Researcher: The target is an ester cyclase, with this sequence: MTTQEIIDRNKTTVMAFLEGTHSPDIEDVRIIDDTVSPDIVCHGFPGFPNGEFFDRESYKAFFRVFRESFSDMSFTVHALVAIEAFVSAHWEIHATHSGEFQGIAPDGARVVFDGVALYRMRDGTIAETWLTIHEPMLMAQLGRSAEAA

The starting minibinder is: PLTDRERLRQLDRMVRAIMVEKIIERLEARGGDSERVDRDALRLYREFRELQREMLEIQARLRAQ

Structure prediction before any mutation:
Amino acid sequence: MTTQEIIDRNKTTVMAFLEGTHSPDIEDVRIIDDTVSPDIVCHGFPGFPNGEFFDRESYKAFFRVFRESFSDMSFTVHALVAIEAFVSAHWEIHATHSGEFQGIAPDGARVVFDGVALYRMRDGTIAETWLTIHEPMLMAQLGRSAEAA
Amino acid sequence: PLTDRERLRQLDRMVRAIMVEKIIERLEARGGDSERVDRDALRLYREFRELQREMLEIQARLRAQ
């Protein structure tokens, strides 16, 4: 394969991953079995020791657990850039704060936050992920109704 | 010295610079050497985490007031 063909394949793989894991149908997280290496290494994930985990089932669990706190989620990709071995995505999420998150009771507010994920690609699948969520942006929007009351 | 809110604004600008312009586009512009991108990506990621940790600590302090 040419370098450009590898880049195009890897971008397709990452978009399929992002669409499946952020689909309204939670069962679509099984796209992870098709798009992520069984030897996956993940960094920057809230709720894991040191933000890290090393298996596809933990990756699926991350998406399921996040939805316990945030419902009616929508996901937009603002930029997808790649070189042969790496893909990066700048994304944005809109959601409803409908469950407890980091000790903050839900108030039903719509929240918006964004982040960047960097993906190392190997053999057409995601082999390593660095997630950078703008967590301070999210946290600033939580619990505001309780303070106003 | 900066107030907590002034420091928070400064940190937010630095985090944004890393997220949007430095991790994605800057790494691509470095000529596509995967090992160089790997080293730079890790360094930028670590810098981002340290800045974000300070922001979260400041926010927690401000929320408790």
């Amino acid at each position: 394969m040419t370098t450009q063909e590898i880049i195009d394949r890897n971008k397709t793989t990452v978009m399929a991953f992002l669409e499946g894991t952020h689909s309204p149908d939670i069962e679509d997280v099984r796209i992870i079995d098709d798009t992520v290496s069984p030897d996956i290494v993940c960094h920057g994930f809230p709720g894991f020791p040191n933000g890290e985990f090393f298996d596809r089932e933990s990756y699926k669990a991350f998406f399921r657990v996040f939805r316990e706190s945030f419902s009616d989620m929508s996901f937009t990709v603002h930029a997808l850039v790649a070189i042969e071995a790496f893909v990066s995505a700048h994304w944005e999420i809109h959601a409803t704060h409908s469950g407890e998150f980091q000790g903050i009771a839900p108030d039903g507010a719509r929240v918006v936050f964004d982040g960047v994920a960097l993906y190392r690609m190997r053999d057409g699948t995601i082999a390593e992920t660095w997630l950078t969520i703008h967590e301070p942006m999210l946290m600033a929007q939580l619990g505001r109704s309780a303070e106003a009351a | 010295p900066l107030t907590d809110r002034e420091r928070l604004r400064q940190l937010d600008r630095m985090v944004r610079a890393i997220m949007v312009e430095k991790i994605i586009e800057r790494l691509e512009a470095r000529g596509g050497d995967s090992e160089r991108v790997d080293r730079d990506a890790l360094r930028l990621y670590r810098e981002f985490r340290e800045l974000q940790r300070e922001m979260l600590e400041i926010q927690a302090r401000l929320r408790a007031q």

Modeller: All structures and effects described here come from computational prediction, not measurement.

Researcher: What does M19F+Y45A do to the binder?

Modeller: It is predicted to bind more weakly than the start. In binder helix 1, Met19 lies against target Asp114, Gly115, Val116 and His134. In helix 2, Tyr45 meets target His43, Gly44, Trp130 and Thr132, hydrogen-bonding to the Gly44 backbone. The mutant cannot be placed reliably. Alanine may leave a gap, or rigid phenylalanine may fit poorly where methionine could bend.

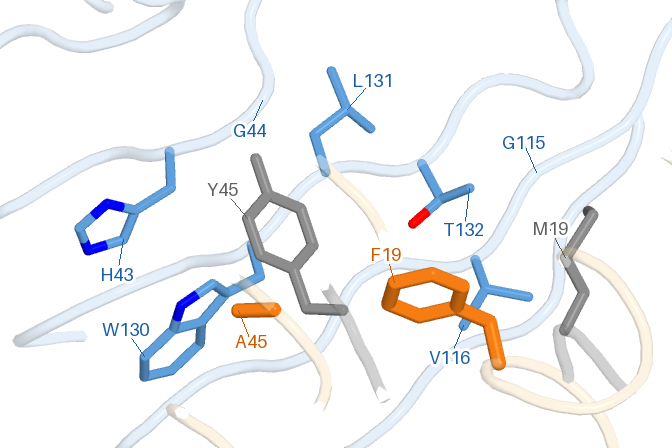
M19F+Y45A, with old side chains gray, new ones orange and target residues blue, including Gly44, Val116 and Trp130. In every panel, a dashed line is a polar contact in that particular model; the description keeps to bonds found in a majority of the models.

Researcher: And D12L+Y45F, again from the start?

Modeller: The modelled interaction gets much weaker, with no dependable binding geometry. Binder Asp12, in helix 1, hydrogen-bonds to target His134, which a leucine side chain cannot do. Phenylalanine keeps the ring at 45 but lacks the hydroxyl. Either lost polar group could matter.

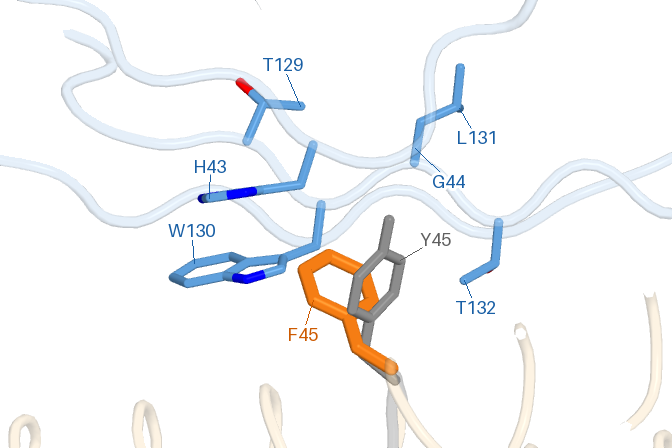
Y45F overlaid on the earlier pose, near target His43, Gly44 and Trp130.

Researcher: What about R16Y+M19K?

Modeller: This is expected to be a far weaker binder, and its position is uncertain. Tyrosine cannot replace the salt bridge from Arg16, in binder helix 1, to target Asp114. Lysine at 19 would also bring a charge beside the target's nonpolar Val116.

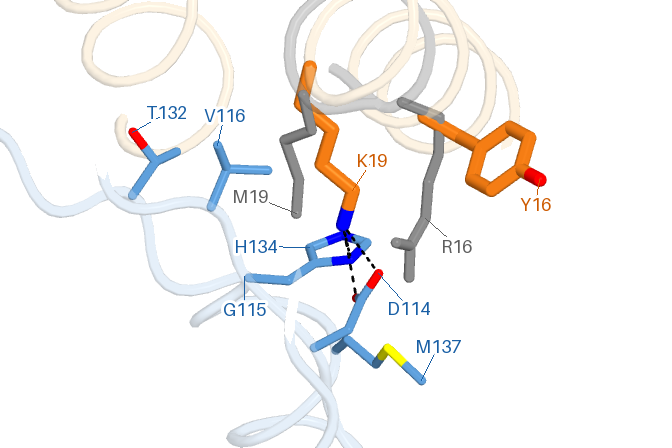
R16Y+M19K beside target Asp114, Val116 and His134.

Researcher: How does G32I+Q52H fare?

Modeller: It ranks far worse, with no trustworthy placement. The binder's loop residue Gly32 only grazes target Ile83, but isoleucine could strain that turn. Gln52, in binder helix 2, hydrogen-bonds to the backbone of target Ile133 and Glu135 and rests on Pro136. A histidine ring may not reproduce the amide's geometry.

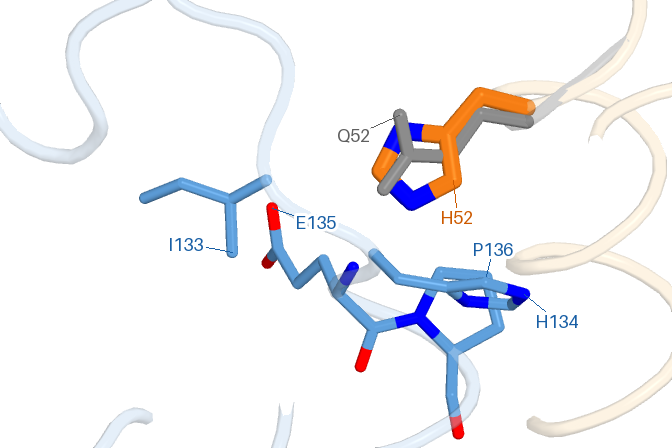
Q52H overlaid on the earlier pose, near target Ile133, Glu135 and Pro136.

Researcher: What happens with M19G+Q52M?

Modeller: The pair is predicted to destabilize the complex greatly, leaving the new contacts unresolved. Glycine removes the side chain covering target Gly115 and Val116 and tends to loosen helices. Methionine is about glutamine's size but lacks its hydrogen-bonding amide.

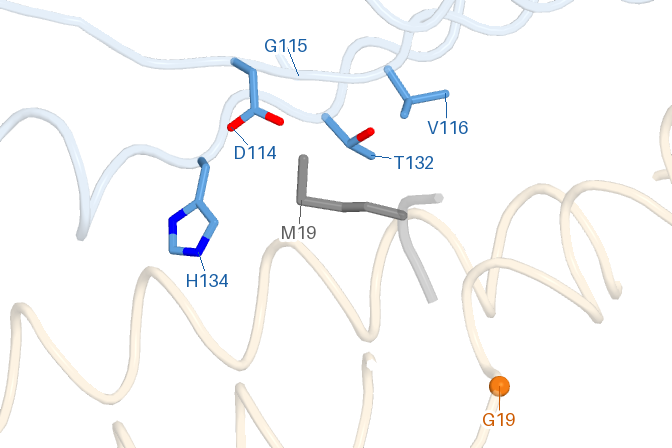
M19G overlaid on the earlier pose, near target Gly115, Val116 and His134.

Researcher: And S34L+Q52Y?

Modeller: That mutant is predicted to bind much more weakly and has no clear docking arrangement. Ser34, in binder helix 2, only brushes target Ala85 and Phe86. Replacing the binder's well-connected Gln52 with a bulky ring seems the likelier cause, though the edits are not separated.

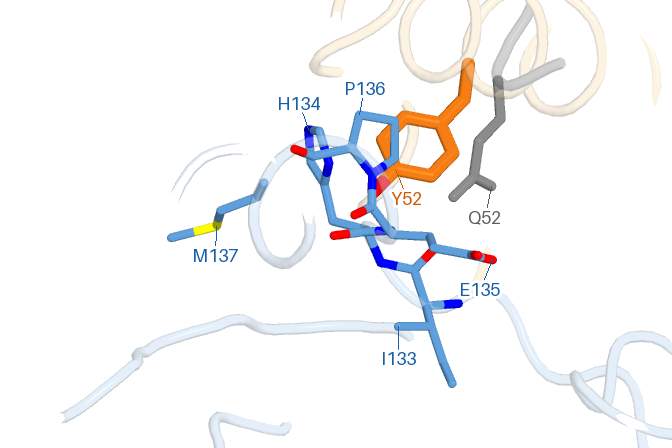
Q52Y overlaid on the earlier pose, near target Ile133, Glu135 and Pro136.

Researcher: What comes of R16S+S34F?

Modeller: It ranks worse. Serine has neither the reach nor the charge to pair with target Asp114. Without a reliable structure, it is unclear whether the new binder phenylalanine helps or crowds the edge near target Phe86.

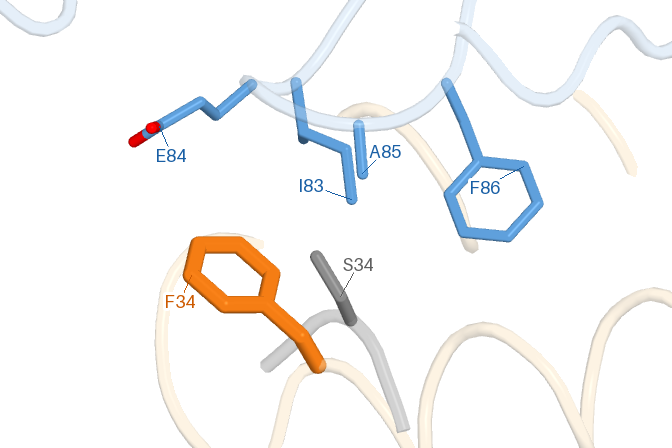
S34F beside target Ile83, Ala85 and Phe86.

Researcher: How about M19E+F48M?

Modeller: The modelled interaction becomes far weaker, and the binder's location is doubtful. Glutamate at 19 would sit near the target's Asp114, inviting repulsion between like charges. In binder helix 2, methionine also removes the Phe48 ring that lies against target Thr132.

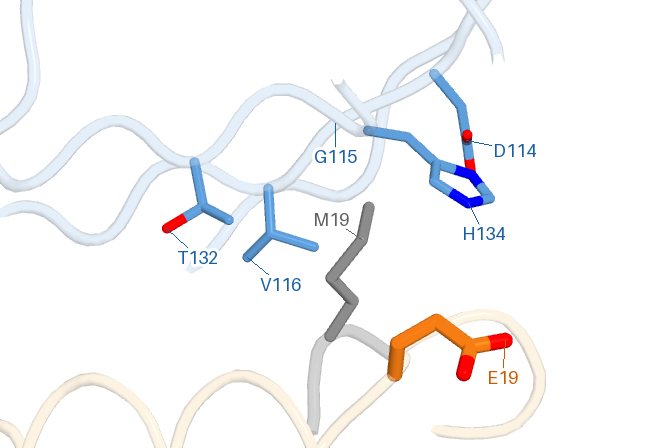
M19E beside target Asp114, Val116 and His134.

Researcher: What does R16A+L56F give?

Modeller: A much weaker binder is expected, with no settled orientation. Alanine gives up the charge pairing with target Asp114. Leu56, in binder helix 2, sits against target Glu135 and Pro136, where phenylalanine may be too bulky.

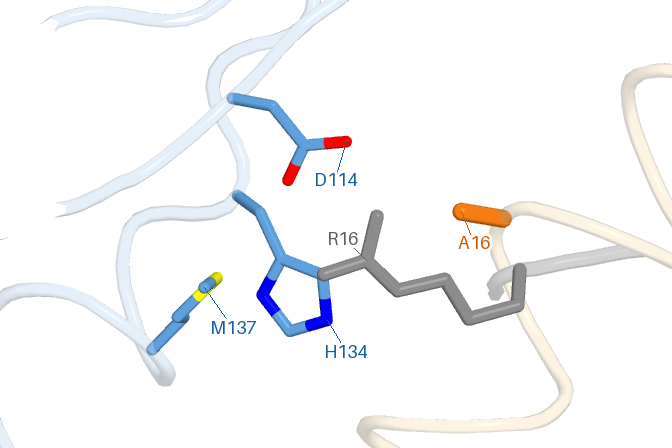
R16A overlaid on the earlier pose, near target Asp114 and His134.

Researcher: And D12Q+R16N?

Modeller: It ranks far worse, so the start remains the best design so far. The new contacts cannot be read with confidence. Both side chains stay polar but lose their charge, suggesting that polarity alone is insufficient beside target Asp114 and His134.

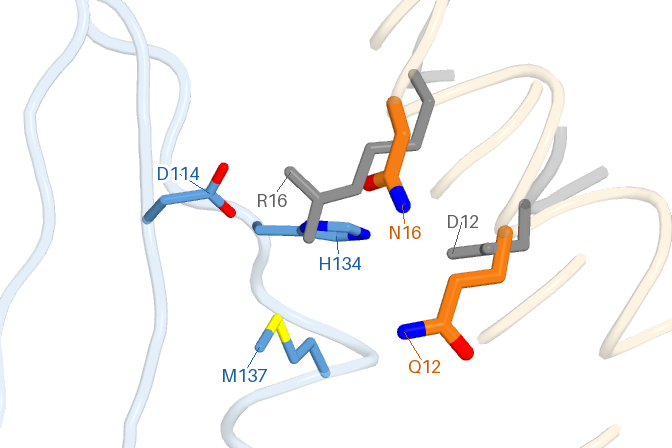
D12Q+R16N beside target Asp114, His134 and Met137.

Researcher: What about S34A+D38E?

Modeller: This mutant is predicted to bind more tightly and becomes the best design so far. In binder helix 2, Glu38 keeps aspartate's salt bridge to target Arg120 and adds packing against Phe86, plausibly through its extra methylene. Binder Ala34 now skims target Ile83 instead of Ala85 and Phe86, and alanine generally favors helices. Either edit could contribute.

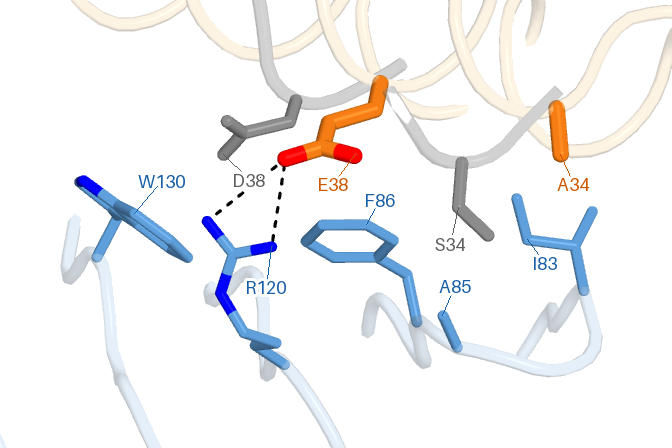
S34A+D38E beside target Ile83, Phe86 and Arg120.

Researcher: With those kept, what does R26A+Y45I do?

Modeller: The modelled interaction gets much stronger, and both edits carry forward. In the preceding design, binder Tyr45 contacts target Trp130 and Thr132. Ile45 keeps both and adds Leu118, so a branched aliphatic group may suit this strand surface better. Elsewhere, binder Gln52 gains packing against target Glu135, while binder Leu27 loses target Ile83. Position 26, in helix 1, has no consistent target contact before or after, although an indirect contribution is possible.

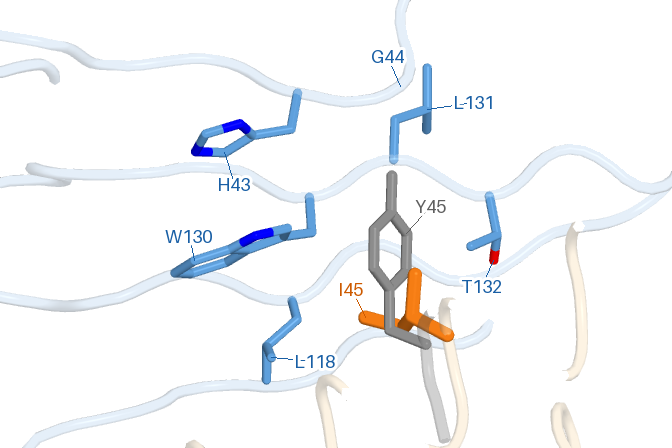
Y45I beside target Leu118, Trp130 and Thr132.

Researcher: How does R16H+E38D compare with that design?

Modeller: It is predicted to destabilize the complex severely, and no reliable arrangement emerges. Histidine is shorter than arginine and mostly neutral, making it a poor partner for target Asp114. Aspartate at 38 may forfeit the packing against target Phe86. Since Asp38 reaches target Arg120 in the start, I suspect position 16 more.

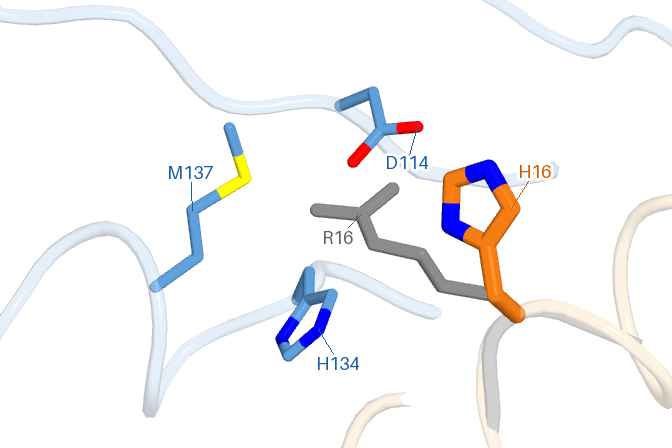
R16H overlaid on the earlier pose, near target Asp114 and His134.

Researcher: And I23Q+R49H?

Modeller: It ranks far worse, which the contacts do not explain. In binder helix 1, Gln23 still meets target Val116, as isoleucine does. In helix 2, His49 reaches target Thr132, whereas Arg49 has no lasting partner on the target. Binder Gln52 even gains a hydrogen bond to the target's Glu135 backbone. Burying a polar amide against valine is one possible cost.

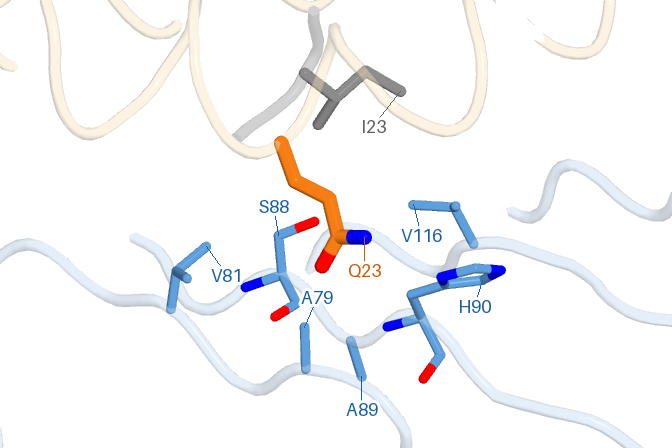
I23Q beside target Val81, His90 and Val116.

Researcher: What happens with L27F+R30S?

Modeller: This is expected to be a stronger binder, and it becomes the best design so far. In binder helix 1, Leu27 touches target Val81 and Ser88. Phe27 keeps those and adds Ala82, Ile83, Phe86, Val87 and Leu118. Binder Ala41 also gains target Leu118, while binder Glu28 loses target Val81. Binder Ser30 lightly brushes target Ile83, where Arg30 has no persistent contact. The ring's broad coverage of mostly nonpolar strands probably explains the gain, but its effect is not isolated.

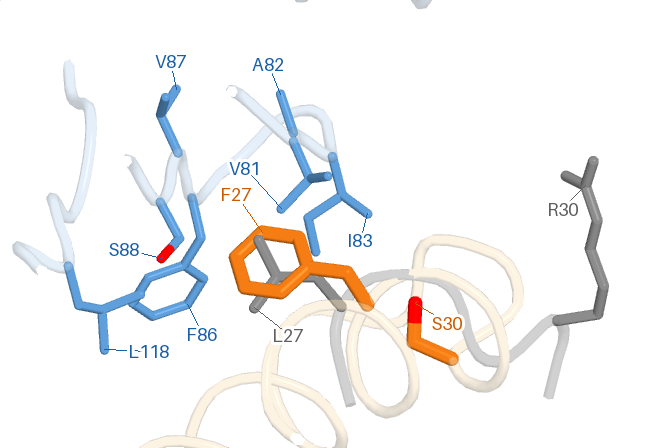
L27F+R30S beside target Val81, Ile83, Phe86 and Leu118.

Researcher: And I23S+F27R on that background?

Modeller: It is predicted to bind far more weakly, so neither edit is kept. Binder Ser23 no longer holds target Val116, and binder Arg27 retains only a glancing contact with target Ile83. Binder Ala41 and Gln52 also lose their packing against target Leu118 and Glu135, respectively. Small polar and charged groups seem poorly matched to this hydrophobic patch.

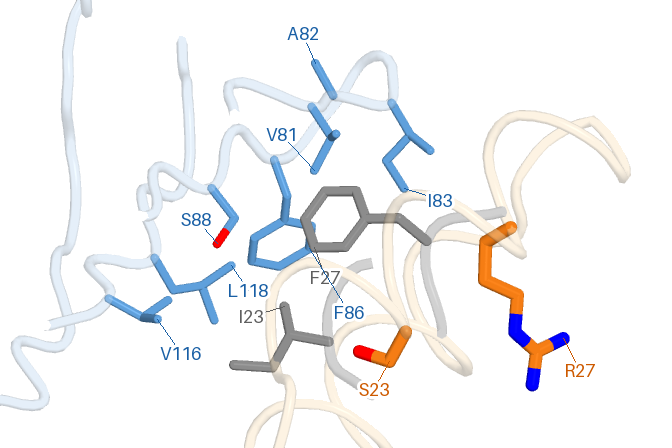
I23S+F27R beside target Val81, Ile83, Val116 and Leu118.

Researcher: Which design ranks highest overall?

Modeller: The one carrying R26A+L27F+R30S+S34A+D38E+Y45I, which has a confidently modelled interface and is predicted to bind far more tightly than the start. Its sequence is: PLTDRERLRQLDRMVRAIMVEKIIEAFEASGGDAERVERDALRLIREFRELQREMLEIQARLRAQ

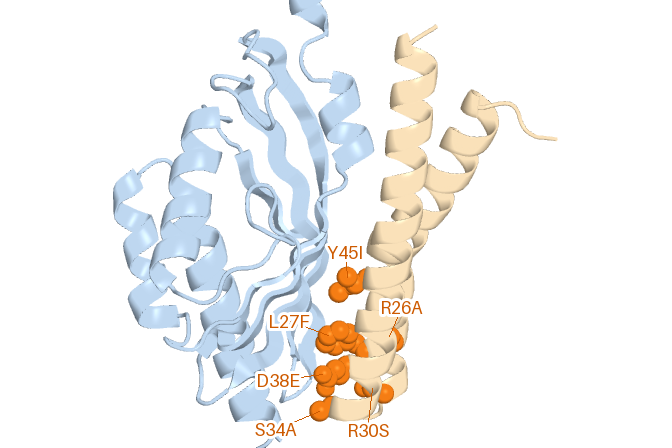
The whole final complex, with the target pale blue, the binder pale orange and side chains that differ from the start as orange spheres.

Researcher: What does this target want from a binder?

Modeller: The predictions favor nonpolar coverage of the target's strands. That means an aromatic ring at binder 27 over target Val81, Ile83 and Phe86, a branched aliphatic group at 45 against target Leu118 and Trp130, and binder Met19 and Ile23 over target Val116. Binder Phe48, Met55 and Leu56 extend the packing along the target from Thr132 to Met139.

They also favor specific polar partners: binder Arg16 for target Asp114, binder Glu38 for target Arg120, binder Asp12 for target His134, and binder Gln52 for the target's Ile133 backbone.

Because the edits come in pairs, these single-position preferences are inferences. The predictions argue against replacing binder Arg16, Met19 or Gln52, and against putting polar or charged side chains at binder positions 19, 23 and 27.